A glycine near the start of a helix, flanked by a proline and an alanine, leaves a patch of backbone exposed on peptidyl-tRNA hydrolase from the sand fly Phlebotomus papatasi. The site runs from there along the helix and over neighbouring strands to a group of aromatic side chains.

Target sequence: MNKLVQCIFIRGDLLWPPGALVAQACHASSAVNYLDHNHPNTQSVFGNKNLITMEVFKVPTDSALESLSQTLIDLEVDHKLWTEQPENIKTCLCTKIYPETFVKVSEWLNISKIKAEKVV

Starting design, an 81-residue minibinder: METLEELLEELFKGHDPEIVYNKFQEYFEEEAKQENFEEKFEEDIEIIEKYADENEDLFPILLQILLLLGNLKIEFEFKKN

Predicted structure:
Amino acid sequence: MNKLVQCIFIRGDLLWPPGALVAQACHASSAVNYLDHNHPNTQSVFGNKNLITMEVFKVPTDSALESLSQTLIDLEVDHKLWTEQPENIKTCLCTKIYPETFVKVSEWLNISKIKAEKVV
Amino acid sequence: METLEELLEELFKGHDPEIVYNKFQEYFEEEAKQENFEEKFEEDIEIIEKYADENEDLFPILLQILLLLGNLKIEFEFKKN
């Protein structure tokens, strides 16, 4: 039974209001979904509210996001690393929508040598 | 028809999440049909952000609601092209 999953990693160290963090996750997810909008997995999200699972994590630093992004690049896991303006800081990383069996968060974290706290 | 603020209050009252999600989808789909959707999209984001600030325990569900809105915005943009 393969569910579709999208993973979101948010900076937990920014001391920003929760609404601002939600907006960062939305920006990153929208960016990746826009770029991949023709893919059947992404198309399945449009018009079907219960199709995918969002897994959301907090990570401790911008270096953690960059390390994770490099790990995902090396593993050919497509994602978007969101940079917020005007602050010009990296705030969030969102993967493409993948089948559950392709999502290896524990492995990605181990390779990146980072810890993340699951929020959702 | 309920306003966005009224729909958000229903989540706080602990209604069935599936029913509330369906109402959000219906609400945003009707907004997406209007000529001023781009303006409404930005207004809805601000309302949801403020609600998340006031209700930290609702962070996960409010994120999913914003993602519904964001996906409709993507559909809207690609229909224009």

The binder's third helix lies against that glycine, the target's Gly19, while its fourth stretches from the target's Val22 to Tyr34 and Phe46. All structures and binding outcomes here come from computation, not measurement. Each mutant is made from the running best, initially the starting design, and compared with it.

## Glu38→Pro

The binder's Glu38, in the third helix, has no steady contact with the target. With proline there, predicted binding is about the same. Pro38 also stays clear of the target, and although proline can disrupt a helix, it seems tolerated here. The substitution is not kept.

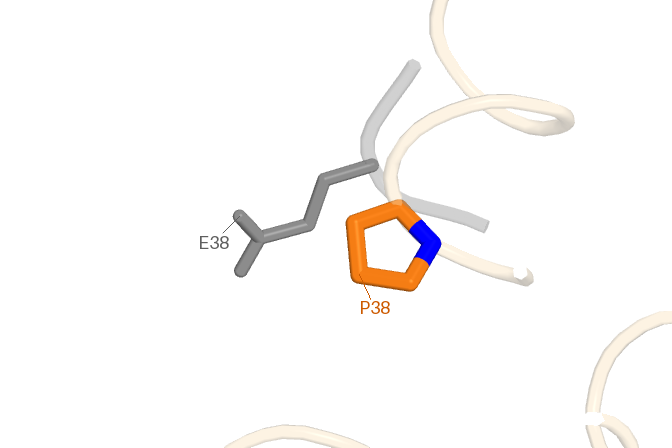
Glu38→Pro, with no target residue near enough to draw; close-ups show the old side chain in gray, the new in orange and target residues in blue. Only one of the repeated predictions is pictured each time, with dashes for its possible hydrogen bonds; the text counts only contacts that most of the models share.

## Leu62→Ile

Leu62, in the binder's fourth helix, likewise makes no lasting contact. The modelled interaction is essentially unchanged by isoleucine. Ile62 finds no partner either, as one might expect of an isomer, and leucine stays.

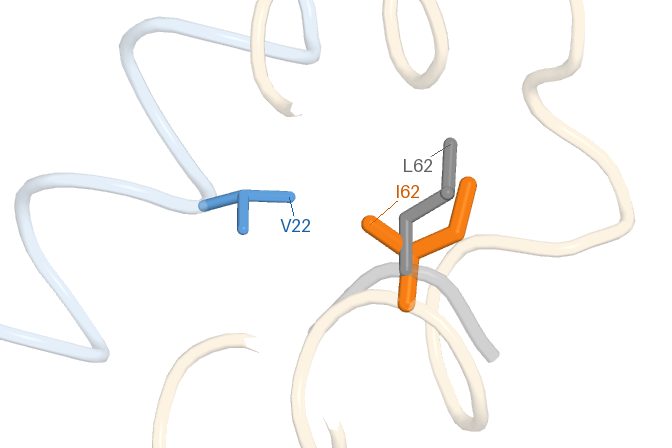
Leu62→Ile beside the target's Val22.

## Glu49→Asp

The binder's Glu49, in the third helix, rests against the target's Gly19 and Ala23. The aspartate mutant is predicted to bind more weakly and is set aside. Its placement on the target is too uncertain to assign contacts. Possibly the shorter side chain covers these small residues less well.

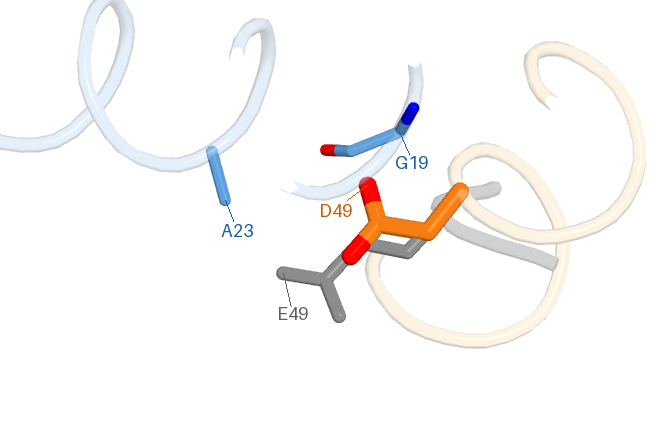
Glu49→Asp with the target's Gly19 and Ala23.

## Asn22→Lys

From the binder's second helix, Asn22 touches the target's Lys49. Lysine brings no appreciable predicted change. Lys22 has no steady partner, which suggests that the original contact contributes little. The starting design remains the running best.

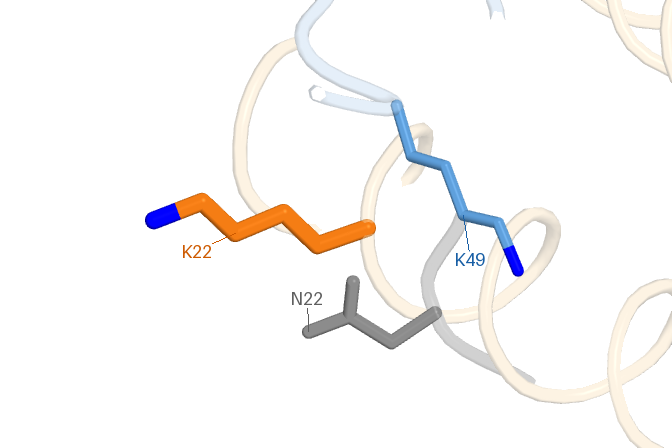
Asn22→Lys near the target's Lys49.

## Leu68→Gly

Leu68, in the binder's fourth helix, also leans on the target's Lys49. Removing its side chain leaves predicted binding much as it was. Gly68 loses the contact, while the binder's Tyr21 now meets the target's Leu51. The leucine appears dispensable, but with no gain from removing it, it stays.

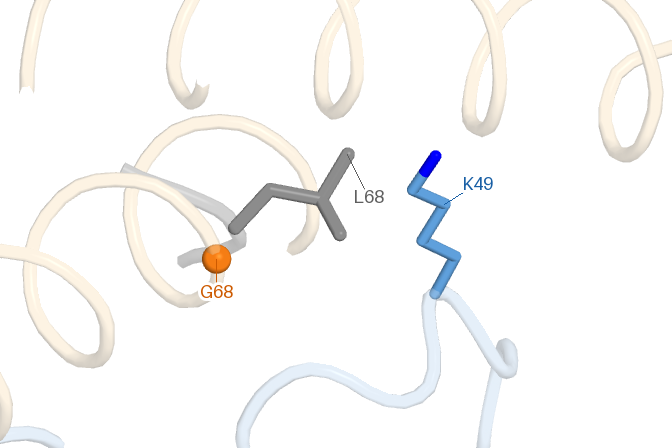
Leu68→Gly near the target's Lys49.

## Asn71→Met

The binder's Asn71, in the fourth helix, hydrogen-bonds to the target's Asn33 and touches Phe46. Methionine is predicted to boost binding greatly, and this mutant becomes the running best.

Met71 gives up the hydrogen bond and settles against the target's Val45, Phe46 and Ile52. A long, flexible side chain probably fills this nonpolar recess better than a short amide. Contacts shift along the helix too: the binder's Leu67 gains the target's Ile8 and Ala25, and Gln64 replaces Pro60 against the target's Val120.

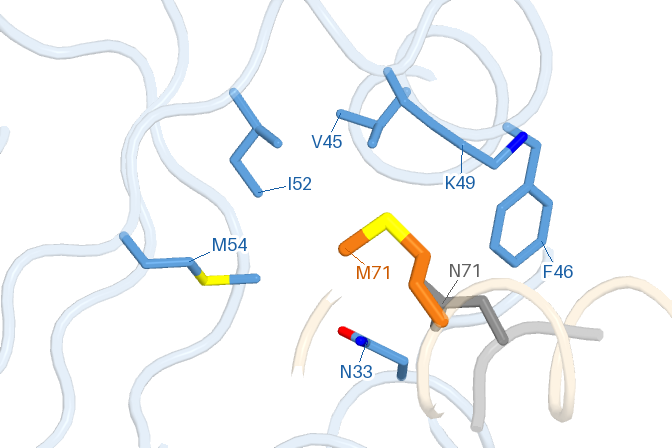
Asn71→Met among the target's Asn33, Val45, Phe46 and Ile52.

## Met71→Glu

Glutamate now replaces the binder's Met71, which lies on the target's Val45, Phe46 and Ile52. The result is a large predicted loss, so methionine stays. Glu71 retains only Phe46, and the binder also loses its contacts with the target's Val56, Val119 and Val120. Placing a carboxylate among nonpolar groups is likely costly, because it must shed water without compensation.

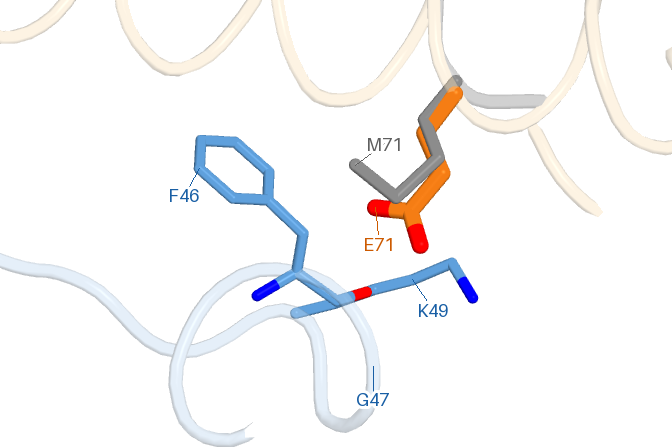
Met71→Glu near the target's Phe46, Gly47 and Lys49, with the old binder laid onto the new pose.

## Leu67→Phe

Leu67, in the binder's fourth helix, nestles against the target's Ile8, Ala25 and Met54. Phenylalanine is predicted to impair binding and is dropped. The ring keeps Met54 but trades Ile8 and Ala25 for Val45 and Ile52, and contacts with the target's Val56, Val119 and Val120 lapse. The ring may fit leucine's place poorly and shift the helix.

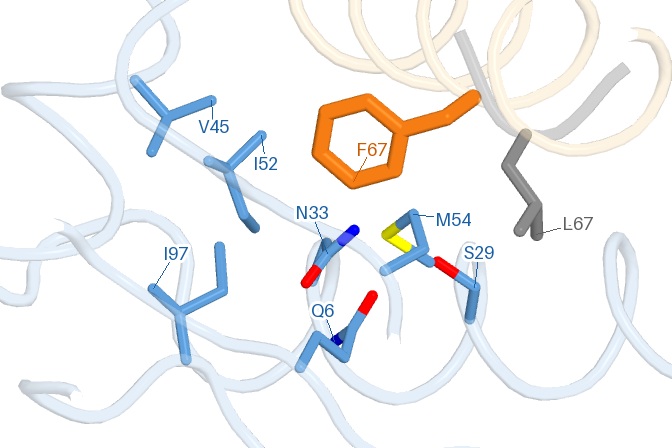
Leu67→Phe with the target's Val45, Ile52, Met54 and their neighbours.

## Leu67→Trp

The same binder leucine, with its contacts to the target's Ile8, Ala25 and Met54, becomes tryptophan. Predicted binding holds about level, and leucine is retained. Like phenylalanine, Trp67 lies on Val45, Ile52 and Met54, but it also hydrogen-bonds to the target's Gln6. That bond may offset the cost of repositioning; size alone does not account for the two aromatic results.

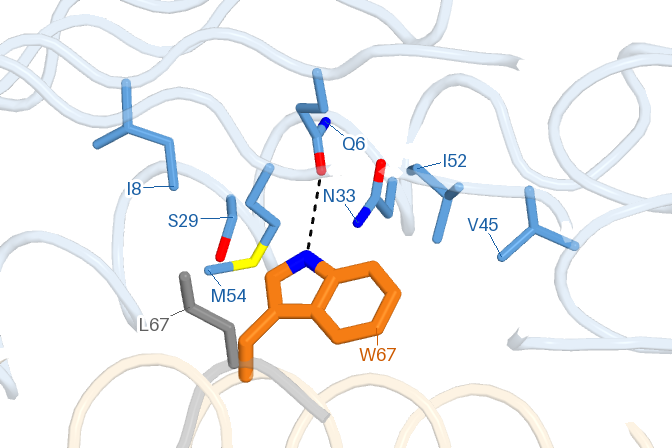
Leu67→Trp with the target's Gln6, Val45, Ile52 and Met54.

## Met71→Arg

Arginine takes the place of the binder's Met71 against the target's Val45, Phe46 and Ile52. The modelled interaction is about as strong as before, and the running best is unchanged. Arg71 touches only Ile52, so the contacts alone do not explain this tolerance. Plausibly its long aliphatic stem stands in for methionine while its charge reaches water, something glutamate is too short to manage.

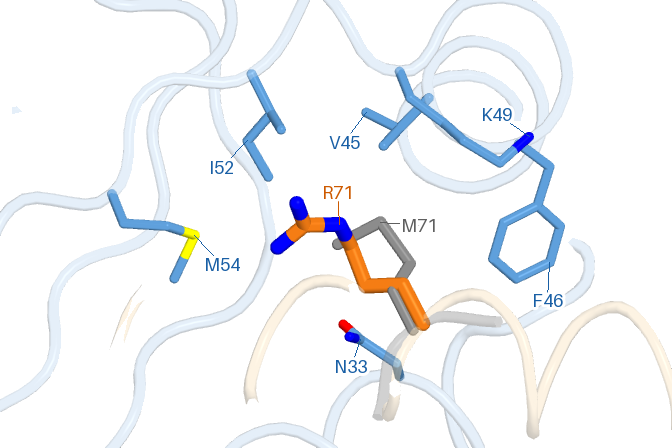
Met71→Arg among the target's Val45, Phe46, Lys49 and Ile52.

## Ala52→Gly

The binder's Ala52, in the third helix, only grazes the target's Pro18, Gly19 and Val22. With glycine the modelled interaction gets weaker, so alanine remains. Gly52 no longer reaches Val22, and although the third helix picks up the target's Pro17 and Ala20, the fourth loses some contacts. The methyl group may both fill a small gap and steady the helix.

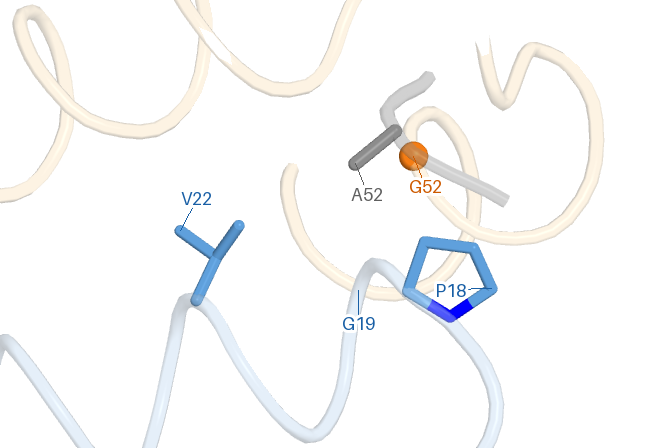
Ala52→Gly facing the target's Pro18, Gly19 and Val22.

## Leu67→Met

Methionine is tried at the binder's Leu67, whose target partners are Ile8, Ala25 and Met54. This substitution is predicted to diminish binding and is not carried forward. Met67 keeps Ala25 and Met54 and adds Cys26 and Ser29, but loses Ile8. Leucine's branched shape may fit more snugly; being nonpolar is apparently not enough.

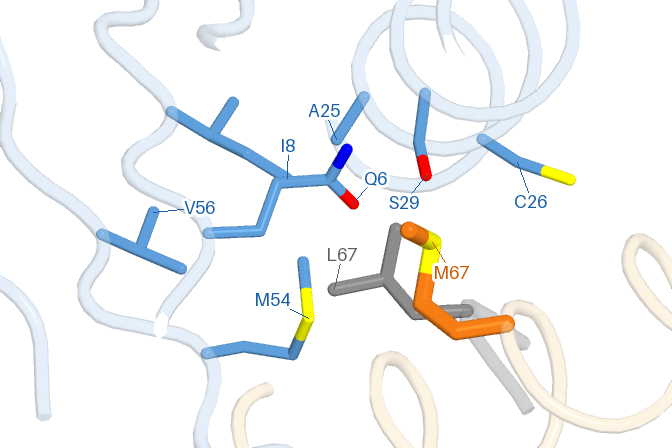
Leu67→Met with the target's Ile8, Ala25, Cys26, Ser29 and Met54.

## Leu68→His

In the running best, the binder's Leu68 just brushes the target's Lys49. Histidine gives a predicted loss and is discarded. His68 makes the same marginal contact, so the contacts offer no explanation. Since glycine was tolerated in the starting design, the cost may come from adding the ring more than from losing leucine.

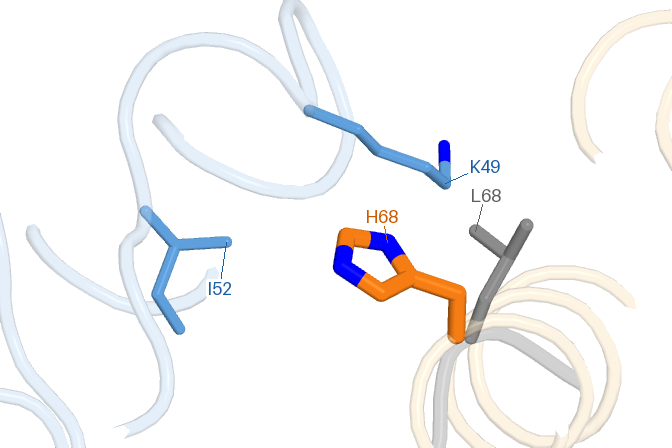
Leu68→His near the target's Lys49 and Ile52.

## Ile74→Glu

The binder's Ile74, late in the fourth helix, sits among the target's Ser30, Asn33, Tyr34 and Phe46. The glutamate mutant is predicted to bind more weakly, and isoleucine is kept. Glu74 holds no steady contact, and the binder's Phe78 also parts from Tyr34. A charged group probably prefers water to this partly aromatic surface.

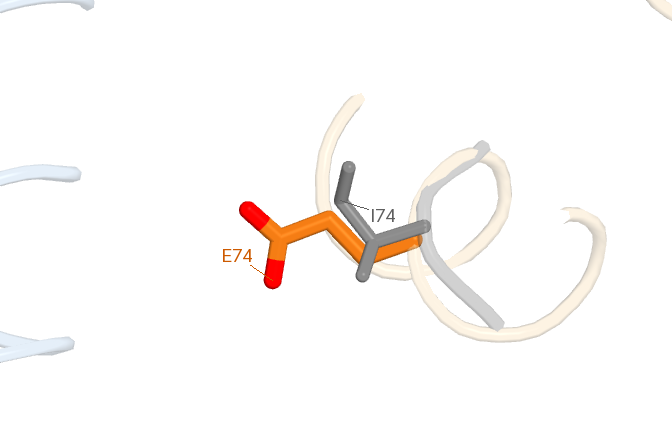
Ile74→Glu, with the old binder laid onto the new pose and no target residue near enough to draw.

## Ile45→Phe

Ile45, in the binder's third helix, has no steady contact with the target. Phenylalanine is predicted to improve binding, and it joins Met71 in the new running best. The ring reaches the target's Ala23 and Cys26, probably covering a nonpolar stretch of helix that isoleucine was too short to meet.

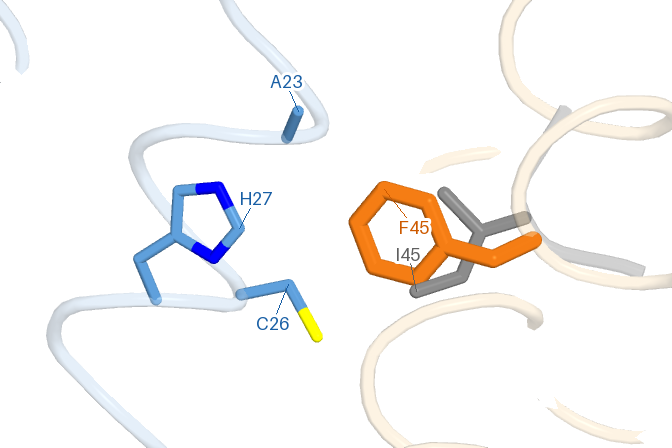
Ile45→Phe beside the target's Ala23, Cys26 and His27.

## Phe78→Leu

Near the end of the binder's fourth helix, Phe78 lies against the target's Tyr34 and His37. Leucine makes little difference to predicted binding. Leu78 keeps both partners, suggesting that nonpolar contact suffices here without an aromatic ring. Phenylalanine stays.

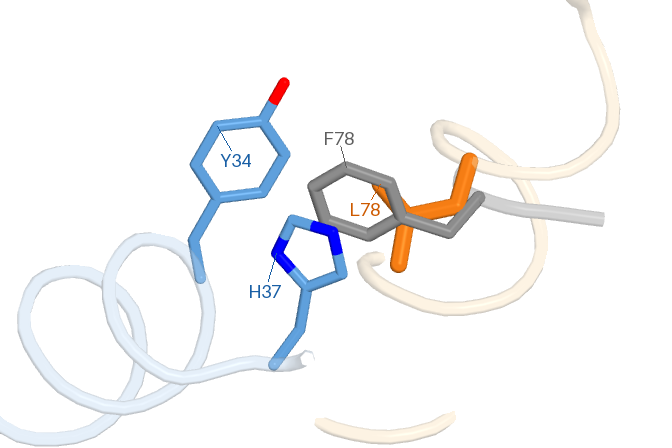
Phe78→Leu against the target's Tyr34 and His37.

## Asp53→Leu

The binder's Asp53, in the third helix, hydrogen-bonds to the backbone of the target's Gly19. With leucine the modelled interaction gets much weaker, and aspartate is retained. Leu53 touches the target's Pro17 and Gly19 but cannot make that bond. The first turn of a helix has unpaired NH groups and a partial positive charge, so a carboxylate likely caps it where leucine merely blocks water.

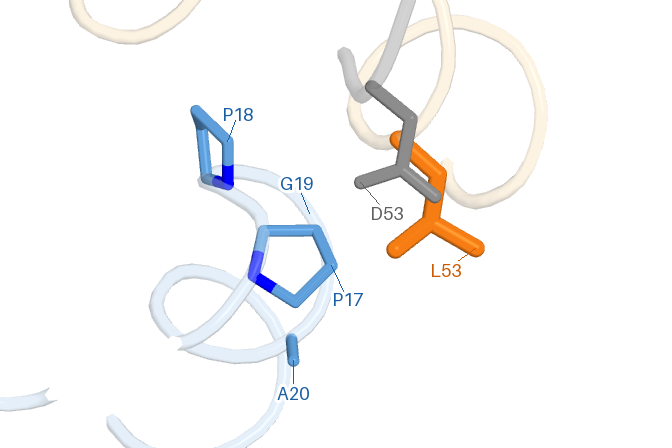
Asp53→Leu at the target's Pro17, Pro18, Gly19 and Ala20.

## Leu66→Gly

Leu66, in the binder's fourth helix, presses on the target's Val22 and Cys26. The glycine mutant is predicted to bind more tightly and becomes the running best.

Gly66 scarcely reaches either residue, but the binder's Phe45 now extends to Val22, while Ala52 and Pro60 gain the target's Pro18 and Val119, respectively. Removing leucine may relieve crowding and let the ring settle, outweighing glycine's usual cost in a helix. The benefit might therefore depend on Phe45.

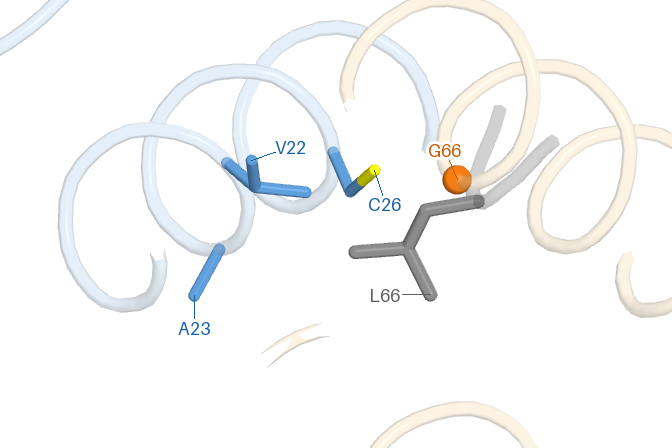
Leu66→Gly facing the target's Val22, Ala23 and Cys26.

## Leu72→Lys

The binder's Leu72, in the fourth helix, rests on the target's Lys49. Lysine is predicted to impair binding, and leucine stays. Lys72 makes only glancing contact with Lys49, perhaps because the like charges repel. A new hydrogen bond from the binder's Gln64 to the backbone of the target's Met54 does not make up the difference.

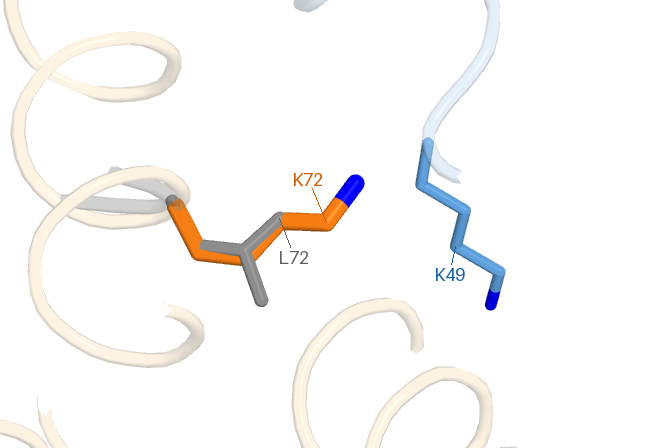
Leu72→Lys beside the target's Lys49.

## The resulting design

The best design overall carries Asn71→Met, Ile45→Phe and Leu66→Gly. It has a confidently modelled interface and is predicted to bind far more tightly than the start.

Final sequence: METLEELLEELFKGHDPEIVYNKFQEYFEEEAKQENFEEKFEEDFEIIEKYADENEDLFPILLQIGLLLGMLKIEFEFKKN

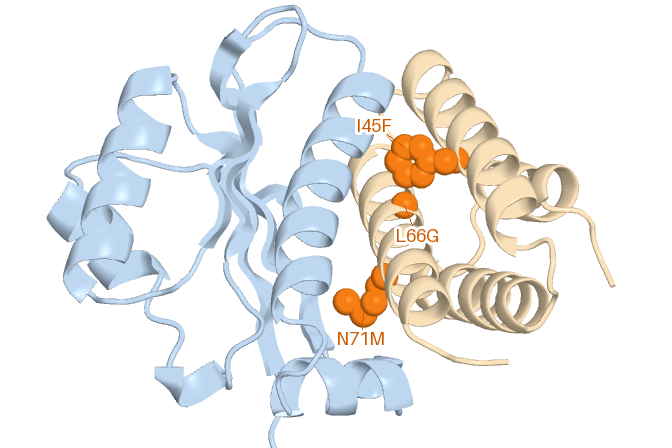
The final complex, with the target in pale blue, the binder in pale orange and the side chains that differ from the start as orange spheres.

## What the target asks of a binder

The predictions favor a polar anchor at one end of a largely nonpolar interface. The anchor is the binder's Asp53, bonded to the backbone of the target's Gly19. Beside it, alanine is preferred to glycine at binder position 52, and glutamate to aspartate at 49. Over the target's Val22, Ala23 and Cys26, they favor an aromatic ring at binder position 45, with glycine at 66 apparently leaving it room.

Along the binder's fourth helix, position 71 does best with a long side chain directed toward the target's Val45, Phe46 and Ile52: methionine, or arginine about equally. Position 67 suits leucine, or tryptophan with its bond to the target's Gln6. Isoleucine at 74 and either phenylalanine or leucine at 78 cover the region around the target's Tyr34. The binder's Phe59 and Leu63 add nonpolar contact around the target's Val22, and Glu75 forms a salt bridge with the target's Lys49, though these three were never varied.

The predictions disfavor, in the binder, leucine in place of the Asp53 anchor, glutamate at 71 or 74, phenylalanine or methionine at 67, histidine at 68, and lysine at 72, where it faces the target's own lysine.